# Substitutions in a nanobody modelled against an archaeal four-helix bundle protein

The target was a four-helix bundle protein from an archaeon.

Target sequence: MVVMSLVNIERGILNFGVYKELFPLVINTYKFLEENKSSINDNFIFQETISNLINILSFLSKGYNKYHSNEKSLLYSYSRDCVSTTQSNLLILSEINKDLSKDKILFFYNQFEEKIKYFNGLIKKIEENKK

Starting nanobody, numbered sequentially rather than by an antibody scheme: QVQLAESGGGLVQPGGSLRLSCSASGGTDGVFAYGWYRQAPGKQRELVASILVGLFDSTNYADSVKGRFTISRDNVEKRVYLEMNNLKPEDTAVYYCNALDSKNDYWGQGTQVTVSS

A model of the two together, with the target as the first chain:
């Protein structure tokens, strides 16, 4: 029996390009934070960051499955807000945890910054299709 | 310990194409990202393109190379590629392969790309 990778069976949100662009970024940011948890003294900001990371994907998934364009646009905007909050929390974590690699934090911050453009394009396309 | 080796650099005319290759060896299981950086004489090293390791390809590009350069990886061969099309004199630089894991940055030795008439 051939073990098929998830990427070879593209259905639903697996066909959603923005979701696919954000997925490895969210996962790798999550893994980085977990692998460095011993260097993070603040539990509240850490947990909020994890929650916002997960919600980036959750709001994309919810928006993808909405029928009405205004609901899709709103949920995609919530996902973008979670990106911005994640960026802010990464900077806070770096500032308050001196053993956490500032260069790695900046790497993830900049990756999220580049992905914000995808949300803006996505929402613009939805608004154009309302016509 | 991850070791990176670049190849594929050279001299090319404006408008030409090159394909850079980077072989990765050693303990690559923890690597979450590969990238290509470049450094022109007298300038700071800058990110050209990155690719995140995961279920899906997730790539980022510097604005100056979008639409012209493509990063890709071959997980079986442990190689990362940079396909460079429509090359310009301002693309002239030493190009470095980069890998990131949770604790370390790994760098290759660099390969020279020169775009000149």
């Amino acid at each position: 029996m051939v073990v098929m990778s998830l990427v070879n069976i593209e259905r639903g949100i697996l066909n959603f390009g923005v979701y696919k662009e954000l997925f490895p970024l969210v996962i790798n940011t999550y893994k980085f934070l977990e692998e460095n948890k011993s260097s993070i003294n603040d539990n509240f900001i850490f947990q909020e960051t994890i929650s916002n990371l997960i919600n980036i994907l959750s709001f994309l998934s919810k928006g993808y499955n909405k029928y009405h364009s205004n609901e899709k646009s709103l949920l995609y905007s919530y996902s973008r807000d979670c990106v911005s909050t994640t960026q802010s929390n990464l900077l806070i974590l770096s500032e308050i945890n001196k053993d956490l690699s500032k260069d790695k934090i900046l790497f993830f911050y900049n990756q999220f910054e580049e992905k914000i453009k995808y949300f803006n394009g996505l929402i613009k396309k939805i608004e154009e299709n309302k016509k | 310990q991850v070791q990176l080796a670049e190849s594929g650099g050279g001299l090319v005319q404006p408008g030409g194409s090159l394909r850079l290759s980077c072989s990765a060896s050693g303990g690559t299981d923890g690597v979450f990202a590969y990238g290509w950086y470049r450094q022109a004489p007298g300038k700071q090293r800058e990110l050209v393109a990155s690719i995140l390791v995961g279920l899906f390809d997730s790539t980022n590009y510097a604005d100056s190379v979008k639409g012209r350069f493509t990063i890709s990886r071959d997980n079986v061969e442990k190689r990362v590629y940079l396909e460079m099309n429509n090359l310009k004199p301002e693309d002239t630089a030493v190009y470095y392969c980069n890998a990131l894991d949770s604790k370390n940055d790994y760098w290759g030795q660099g390969t020279q790309v020169t775009v000149s008439s």

All structures and outcomes here were computed by a structure prediction model, and no binding was measured.

## Design 1

The starting nanobody, the first reference, received two CDR2 substitutions: F to L at position 56 and S to Y at position 58. F56 had rested against target L14, K20 and F23. S58 had touched target P24 and hydrogen-bonded to K115 and the E21 backbone.

The pair was predicted to be strongly deleterious, and no reliable binding pose emerged. Leucine may have covered too little surface, or tyrosine may have crowded a site suited to serine.

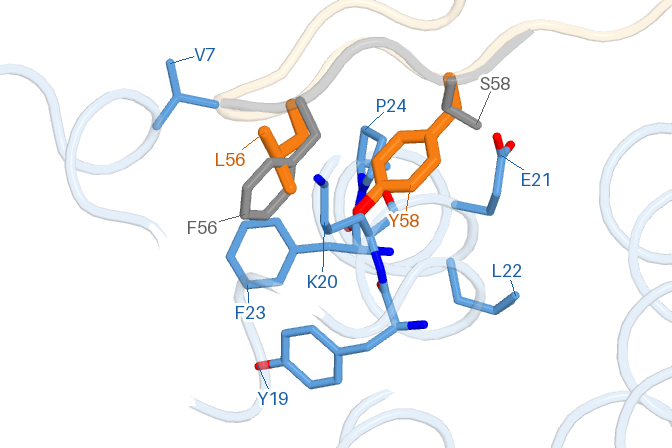
F to L at position 56 and S to Y at position 58 near target K20, E21, F23 and P24, with old side chains gray, new ones orange and target residues blue. The close-ups each come from a single predicted structure, whose polar contacts are dashed; the description keeps to bonds found in a majority of the models.

## Design 2

This design combined F to G at position 32, S to T at position 58 and S to A at position 102. Binder F32, in CDR1, had packed against target N28, K104, F107 and F108. S58 had bridged target E21 and K115, and S102, in CDR3, had hydrogen-bonded to E35 and N36.

It ranked far worse, with no dependable placement. Removing a large hydrophobic side chain was one plausible cause among the three.

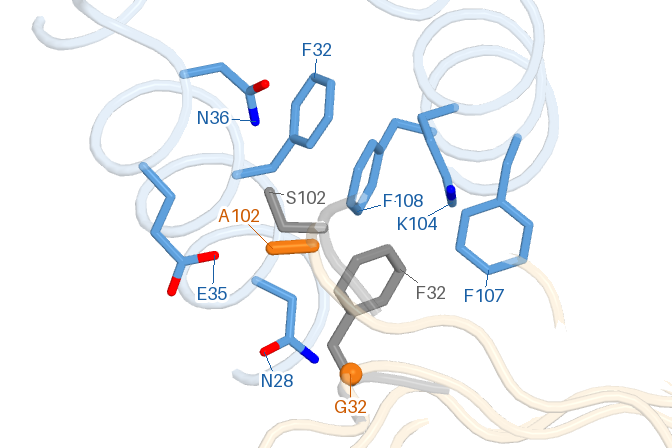
F to G at position 32 and S to A at position 102, with target N28, E35, N36 and F107.

## Design 3

The substitutions were L to S at position 52, S to F at position 58 and S to E at position 102. L52, in CDR2, had lain against target P24, L25 and F107, while both serines had supplied hydrogen bonds.

A large loss was predicted, and the model could not settle on a complex. Serine probably suited the nonpolar patch poorly, and glutamate may have been repelled by target E35.

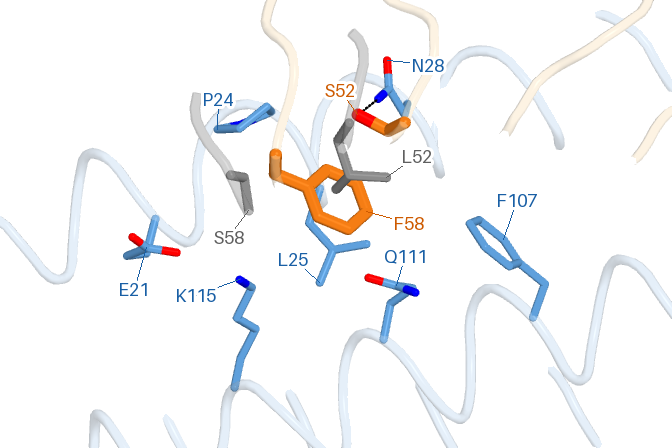
L to S at position 52 and S to F at position 58, with target E21, P24, L25 and F107.

## Design 4

CDR2 received L to W at position 52, S to I at position 58 and T to F at position 59. L52 had covered the patch around target L25, and both S58 and the T59 backbone had bonded to target K115.

These were predicted to be very harmful, leaving the pose uncertain. Three bulkier residues may have kept the loop from lying close to the helices.

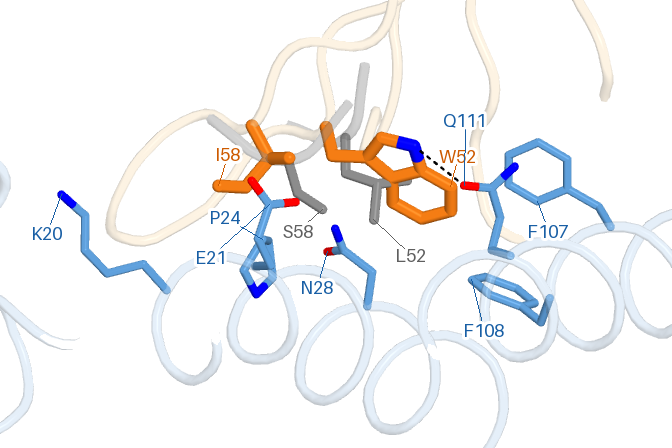
L to W at position 52 and S to I at position 58, with target E21, P24 and F107.

## Design 5

Next came F to Y at position 56 and S to N at position 58. The old residues had contacted the target's stretch from K20 to P24.

Although chemically conservative, the pair ranked far worse and gave no trustworthy pose. One or both sites may have had little room for extra atoms.

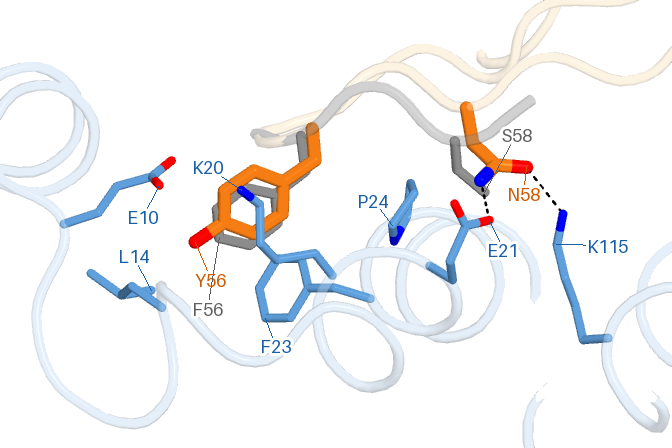
F to Y at position 56 and S to N at position 58, with target L14, K20, F23 and K115.

## Design 6

F to G at position 32 was paired with D to G at position 105. Both old residues had touched target K104, the phenylalanine through packing and the CDR3 aspartate through a salt bridge.

Binding was predicted to diminish sharply, and no clear complex formed. Glycine could supply neither side-chain interaction and may also have loosened the loops.

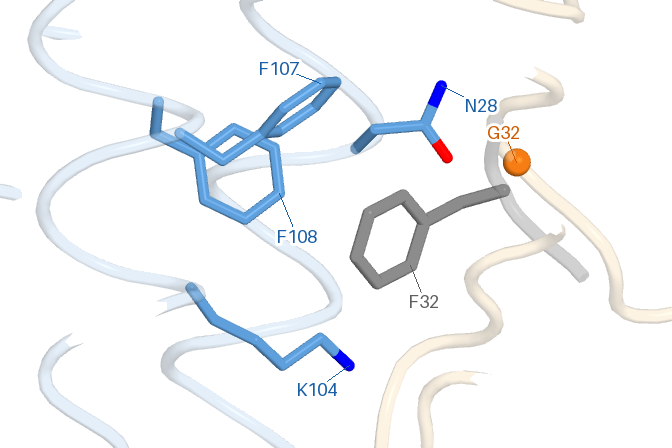
F to G at position 32, with target N28, K104, F107 and F108.

## Design 7

The only substitution was F to V at position 32, where the ring had met target N28, K104, F107 and F108.

This alone brought a large predicted loss and an unresolved pose. Hydrophobicity was evidently not enough: valine may have been too short, or its branch next to the backbone awkward.

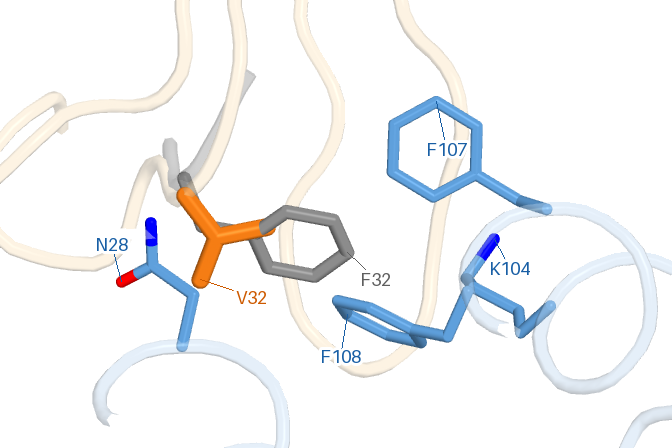
F to V at position 32, with target N28, K104, F107 and F108.

## Design 8

This design carried V to D at position 53, L to D at position 55 and S to G at position 102. The V53 backbone had bonded to target N28, L55 had touched L6 and F23, and S102 had bonded to E35 and N36.

The set was predicted to be beneficial, and the design became the reference. D53 kept the backbone bond, D55 touched target S5 and L6 and bonded to the L6 backbone, and G102 bonded to N36 through its own backbone. Binder F56 gained contact with target L6, while binder F32 lost its backbone bond to N28. CDR2 may have seated better near the target's N-terminus, but no substitution could be credited individually.

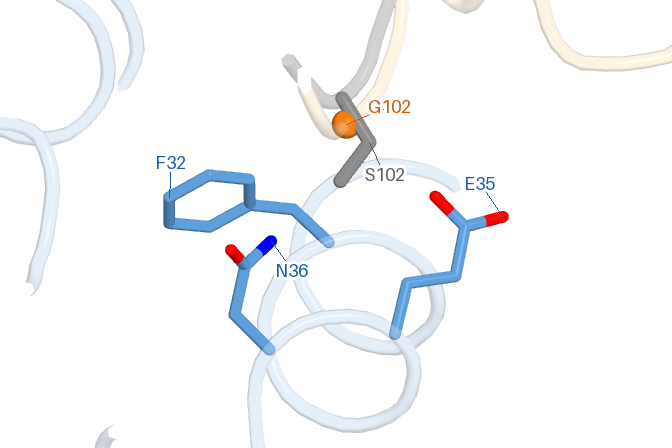
S to G at position 102, with target F32, E35 and N36.

## Design 9

The substitutions were F to S at position 56, S to E at position 58 and D to L at position 101. F56 had packed against target L6, V7, L14, K20, F23 and P24. S58 had bonded to E21 and K115, and the D101 backbone to K104.

The design ranked worse. The nanobody adopted another pose, in which S56 and L101 made no lasting contact and E58 lay near the like-charged target D81. Losing the aromatic anchor may have released the original site.

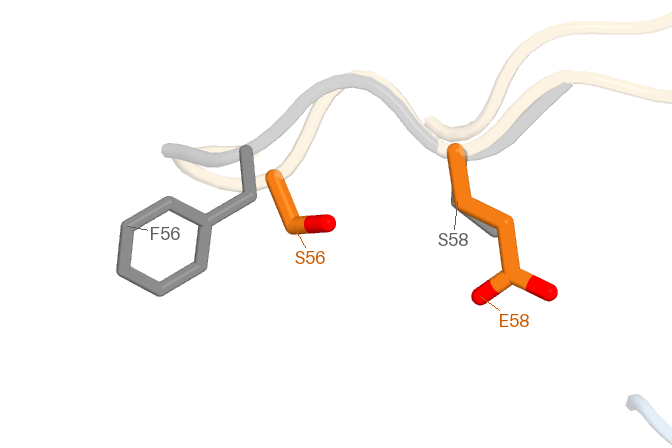
F to S at position 56 and S to E at position 58, with no target residues drawn.

## Design 10

S to T at position 58 accompanied N to D at position 104. S58 had linked target E21 and K115, whereas binder N104 had only grazed target K104.

The prediction was strongly deleterious, with no credible pose. An acid near a lysine might seem attractive, but binder D101 and D105 were already nearby, and another negative charge may have disturbed CDR3.

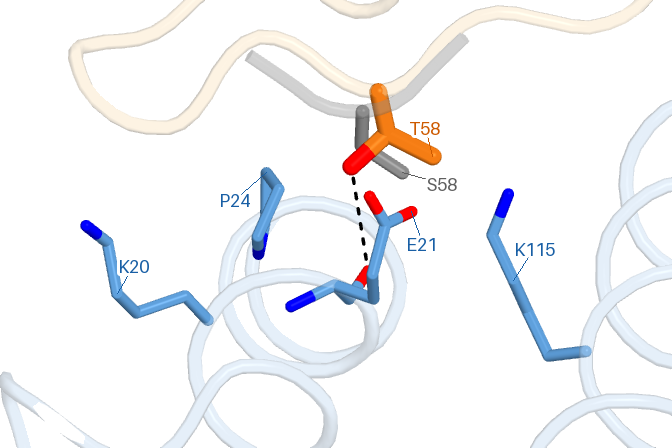
S to T at position 58, with target K20, E21, P24 and K115.

## Design 11

Here S to T at position 58 was made alone, at the serine that had bonded to target E21 and K115.

It was predicted to be harmful. T58 kept the E21 backbone bond and P24 contact but lost the K115 bond, and binder D101 lost its bond to target K104. The added methyl group probably hindered the hydroxyl's positioning. This milder loss suggested that the aspartate had contributed in design 10.

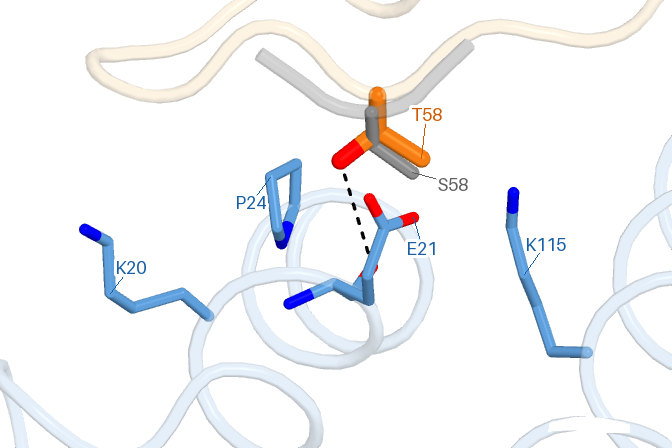
S to T at position 58 beside target E21, P24 and K115.

## Design 12

F to I at position 32 was combined with T to D at position 59. Binder F32 had contacted target N28, F32, K104, F107 and F108, and the T59 backbone had bonded to K115.

A large predicted loss followed, without a convincing pose. Isoleucine branches next to the backbone like valine and may have fitted poorly for that reason, though the aspartate could also have been responsible.

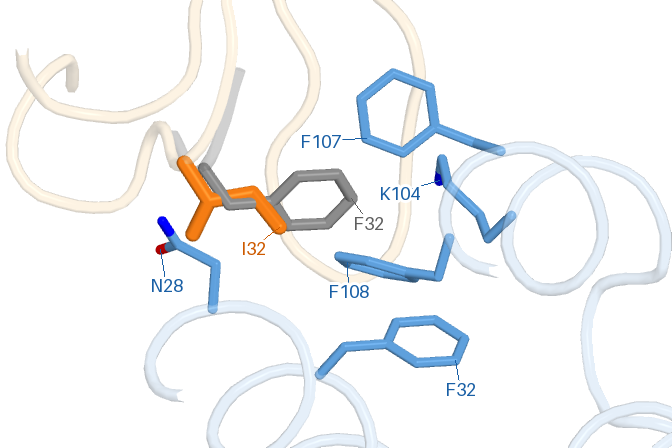
F to I at position 32, with target N28, F32, F107 and F108.

## Design 13

The single substitution was L to M at position 100, a CDR3 residue that had rested on target K104 and F107.

It was predicted to boost binding and was carried forward into the reference. M100 touched only F107, and binder D101 lost its bond to target K104, so the contacts did not explain the gain. Flexible, unbranched methionine may simply have fitted the aromatic ring more comfortably.

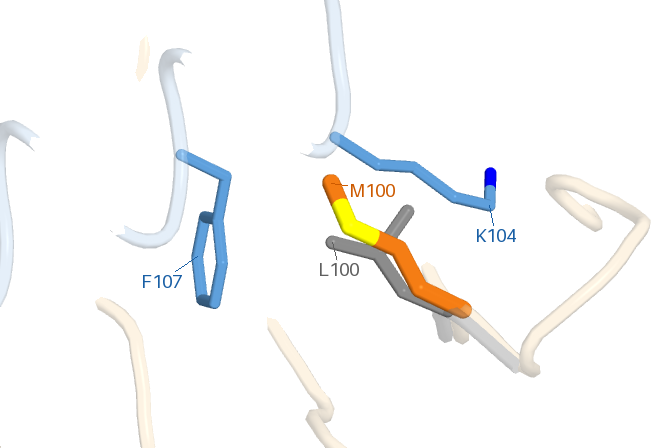
L to M at position 100, with target K104 and F107.

## Design 14

This design had S to T at position 58, G to A at position 102 and D to G at position 105. S58 had bonded to target E21 and K115, the G102 backbone to N36, and D105 had paired with K104.

It ranked worse. A102 kept its bond and added contact with target E35, but T58 again missed K115. The salt bridge disappeared, as did the backbone bond from binder N104 to target K104. Weaker attachment to both lysines probably explained the loss.

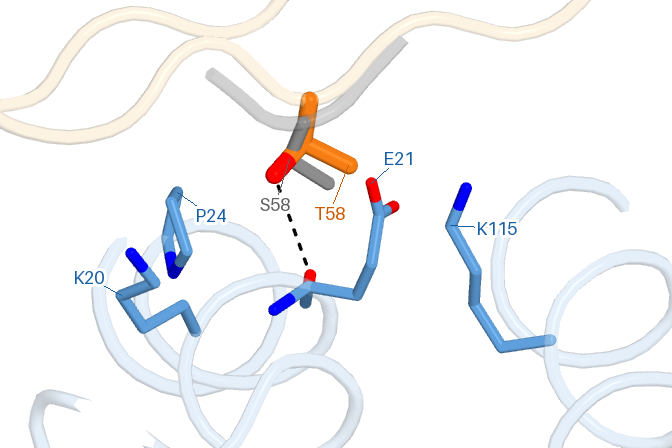
S to T at position 58 among target K20, E21, P24 and K115.

## Design 15

The substitutions were F to D at position 56, G to A at position 102 and D to E at position 105. F56 had filled the largely hydrophobic site around target L6, L14 and F23, G102 had bonded to N36, and D105 had paired with K104.

Together they were predicted to be very harmful, and the placement was unreliable. Putting a charge in that nonpolar site seemed the likeliest cause.

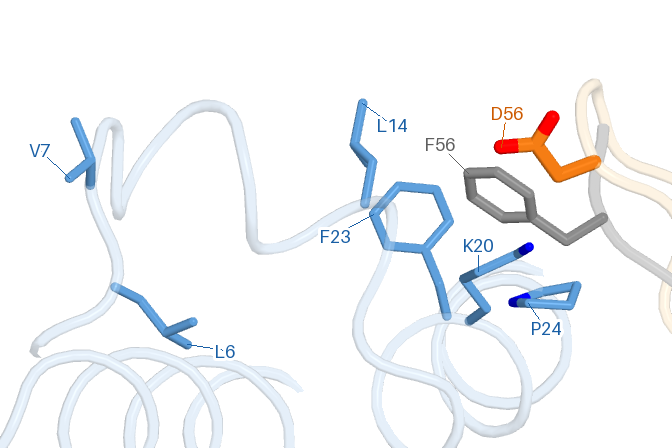
F to D at position 56, with target L6, V7, L14 and F23.

## Design 16

F to L at position 32 was joined by D to S at position 57. Binder F32 had touched target N28, F32, K104, F107 and F108, while D57, in CDR2, had only brushed K20 and E21.

A large gain was predicted, making this the reference. L32 lay against target N28, K31 and F32, and S57 stayed at the fringe near E21. Binder M100 now reached target K104 and F108, and D101 regained its backbone bond to K104. Leucine, which branches farther out than valine or isoleucine, may have held its place while making room for methionine. Removing an acid near target E21 may also have helped, and the two effects were not separated.

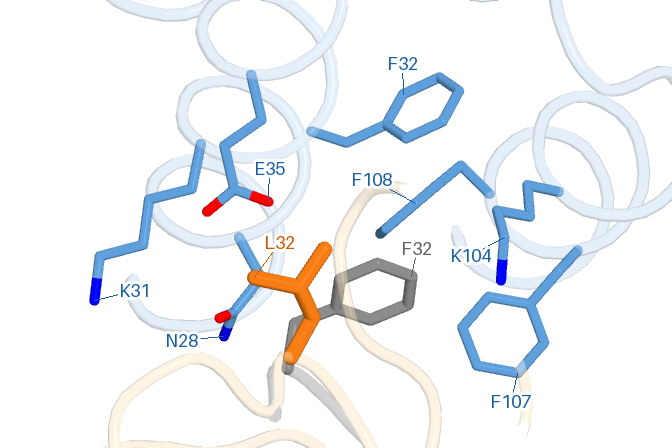
F to L at position 32, with target N28, K31, F32 and F108.

## Design 17

The new reference received F to D at position 56, G to A at position 102 and D to E at position 105. F56 had still occupied its hydrophobic site, the G102 backbone had bonded to target E35 and N36, and D105 had paired with K104.

The design ranked far worse. D56 made no stable contact, and E105 lay near the like-charged target D103 instead of forming the salt bridge. A102 touched target F32 and E35 and kept the N36 bond, but binder N60 and D101 lost their bonds to target K115 and K104. The improvements elsewhere apparently could not offset these disruptions.

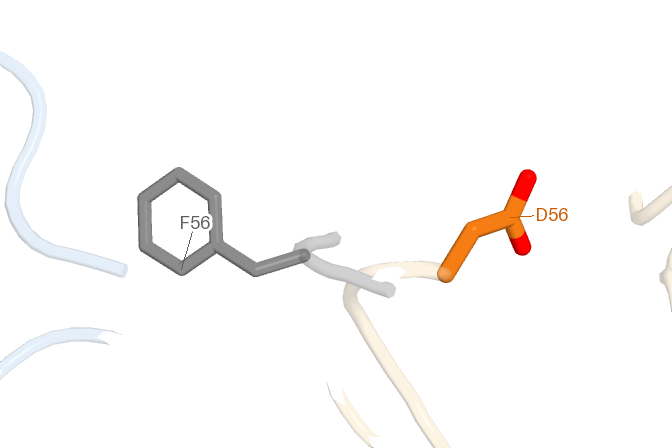
F to D at position 56, with no target residues drawn.

## Design 18

L to I at position 32 was paired with D to A at position 101. L32 had packed against target N28, K31 and F32, and the D101 backbone had bonded to K104.

The pair was predicted to be deleterious. I32 added contact with target F108, A101 kept the backbone bond, and binder G102 and K103 gained backbone bonds to target K104. Framework residue N60, however, lost its bond to target K115. The added contacts did not account for the result, though isoleucine's shape may again have been unfavorable.

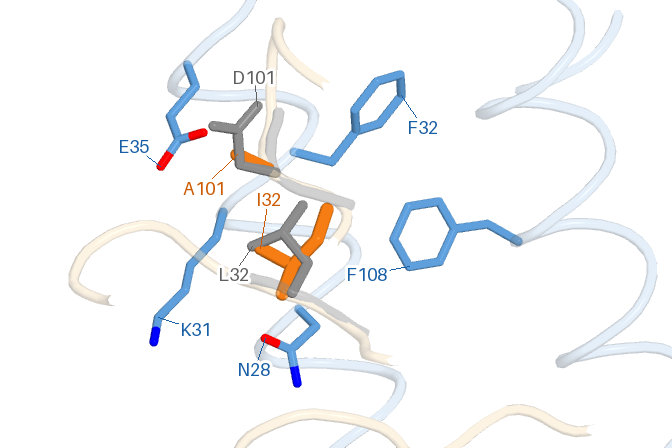
L to I at position 32 and D to A at position 101, with target N28, K31, F32 and F108.

## What the predictions favored

Design 16 was the best overall, ranking far better than the start with a confidently predicted interface. It carried L32, D53, D55, S57, M100 and G102 as its new residues.

Final nanobody: QVQLAESGGGLVQPGGSLRLSCSASGGTDGVLAYGWYRQAPGKQRELVASILDGDFSSTNYADSVKGRFTISRDNVEKRVYLEMNNLKPEDTAVYYCNAMDGKNDYWGQGTQVTVSS

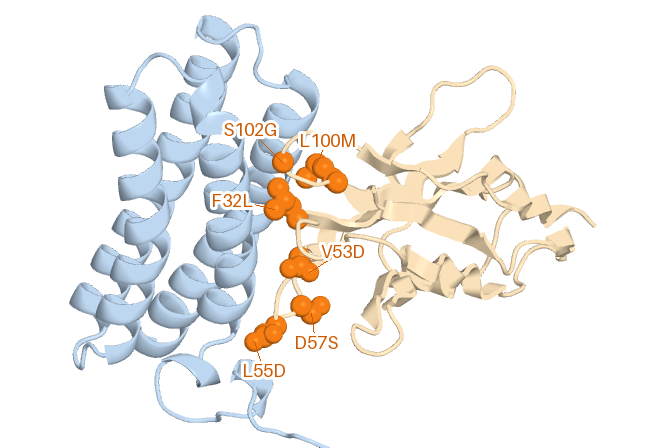
The final complex, with the target pale blue, the nanobody pale orange and the side chains that differ from the start as orange spheres.

The predictions favored well-shaped hydrophobic side chains: binder F56 in the site around target L6, L14 and F23, L52 against P24, L25 and F107, M100 against F107 and F108, and L32 beside N28, K31 and F32.

Around these, they favored small polar residues. Binder S58 linked target E21 and K115, S50 and N60 bonded to Q111, and D105 paired with K104. The backbones of binder D53, T59 and G102 held target N28, K115 and N36, respectively.

The predictions argued against anything larger than serine at binder position 58, and against glycine, valine or isoleucine at position 32. Replacing L52, F56 or D105, or adding an acid at position 104, also appeared unfavorable, although those substitutions were only tested in combination.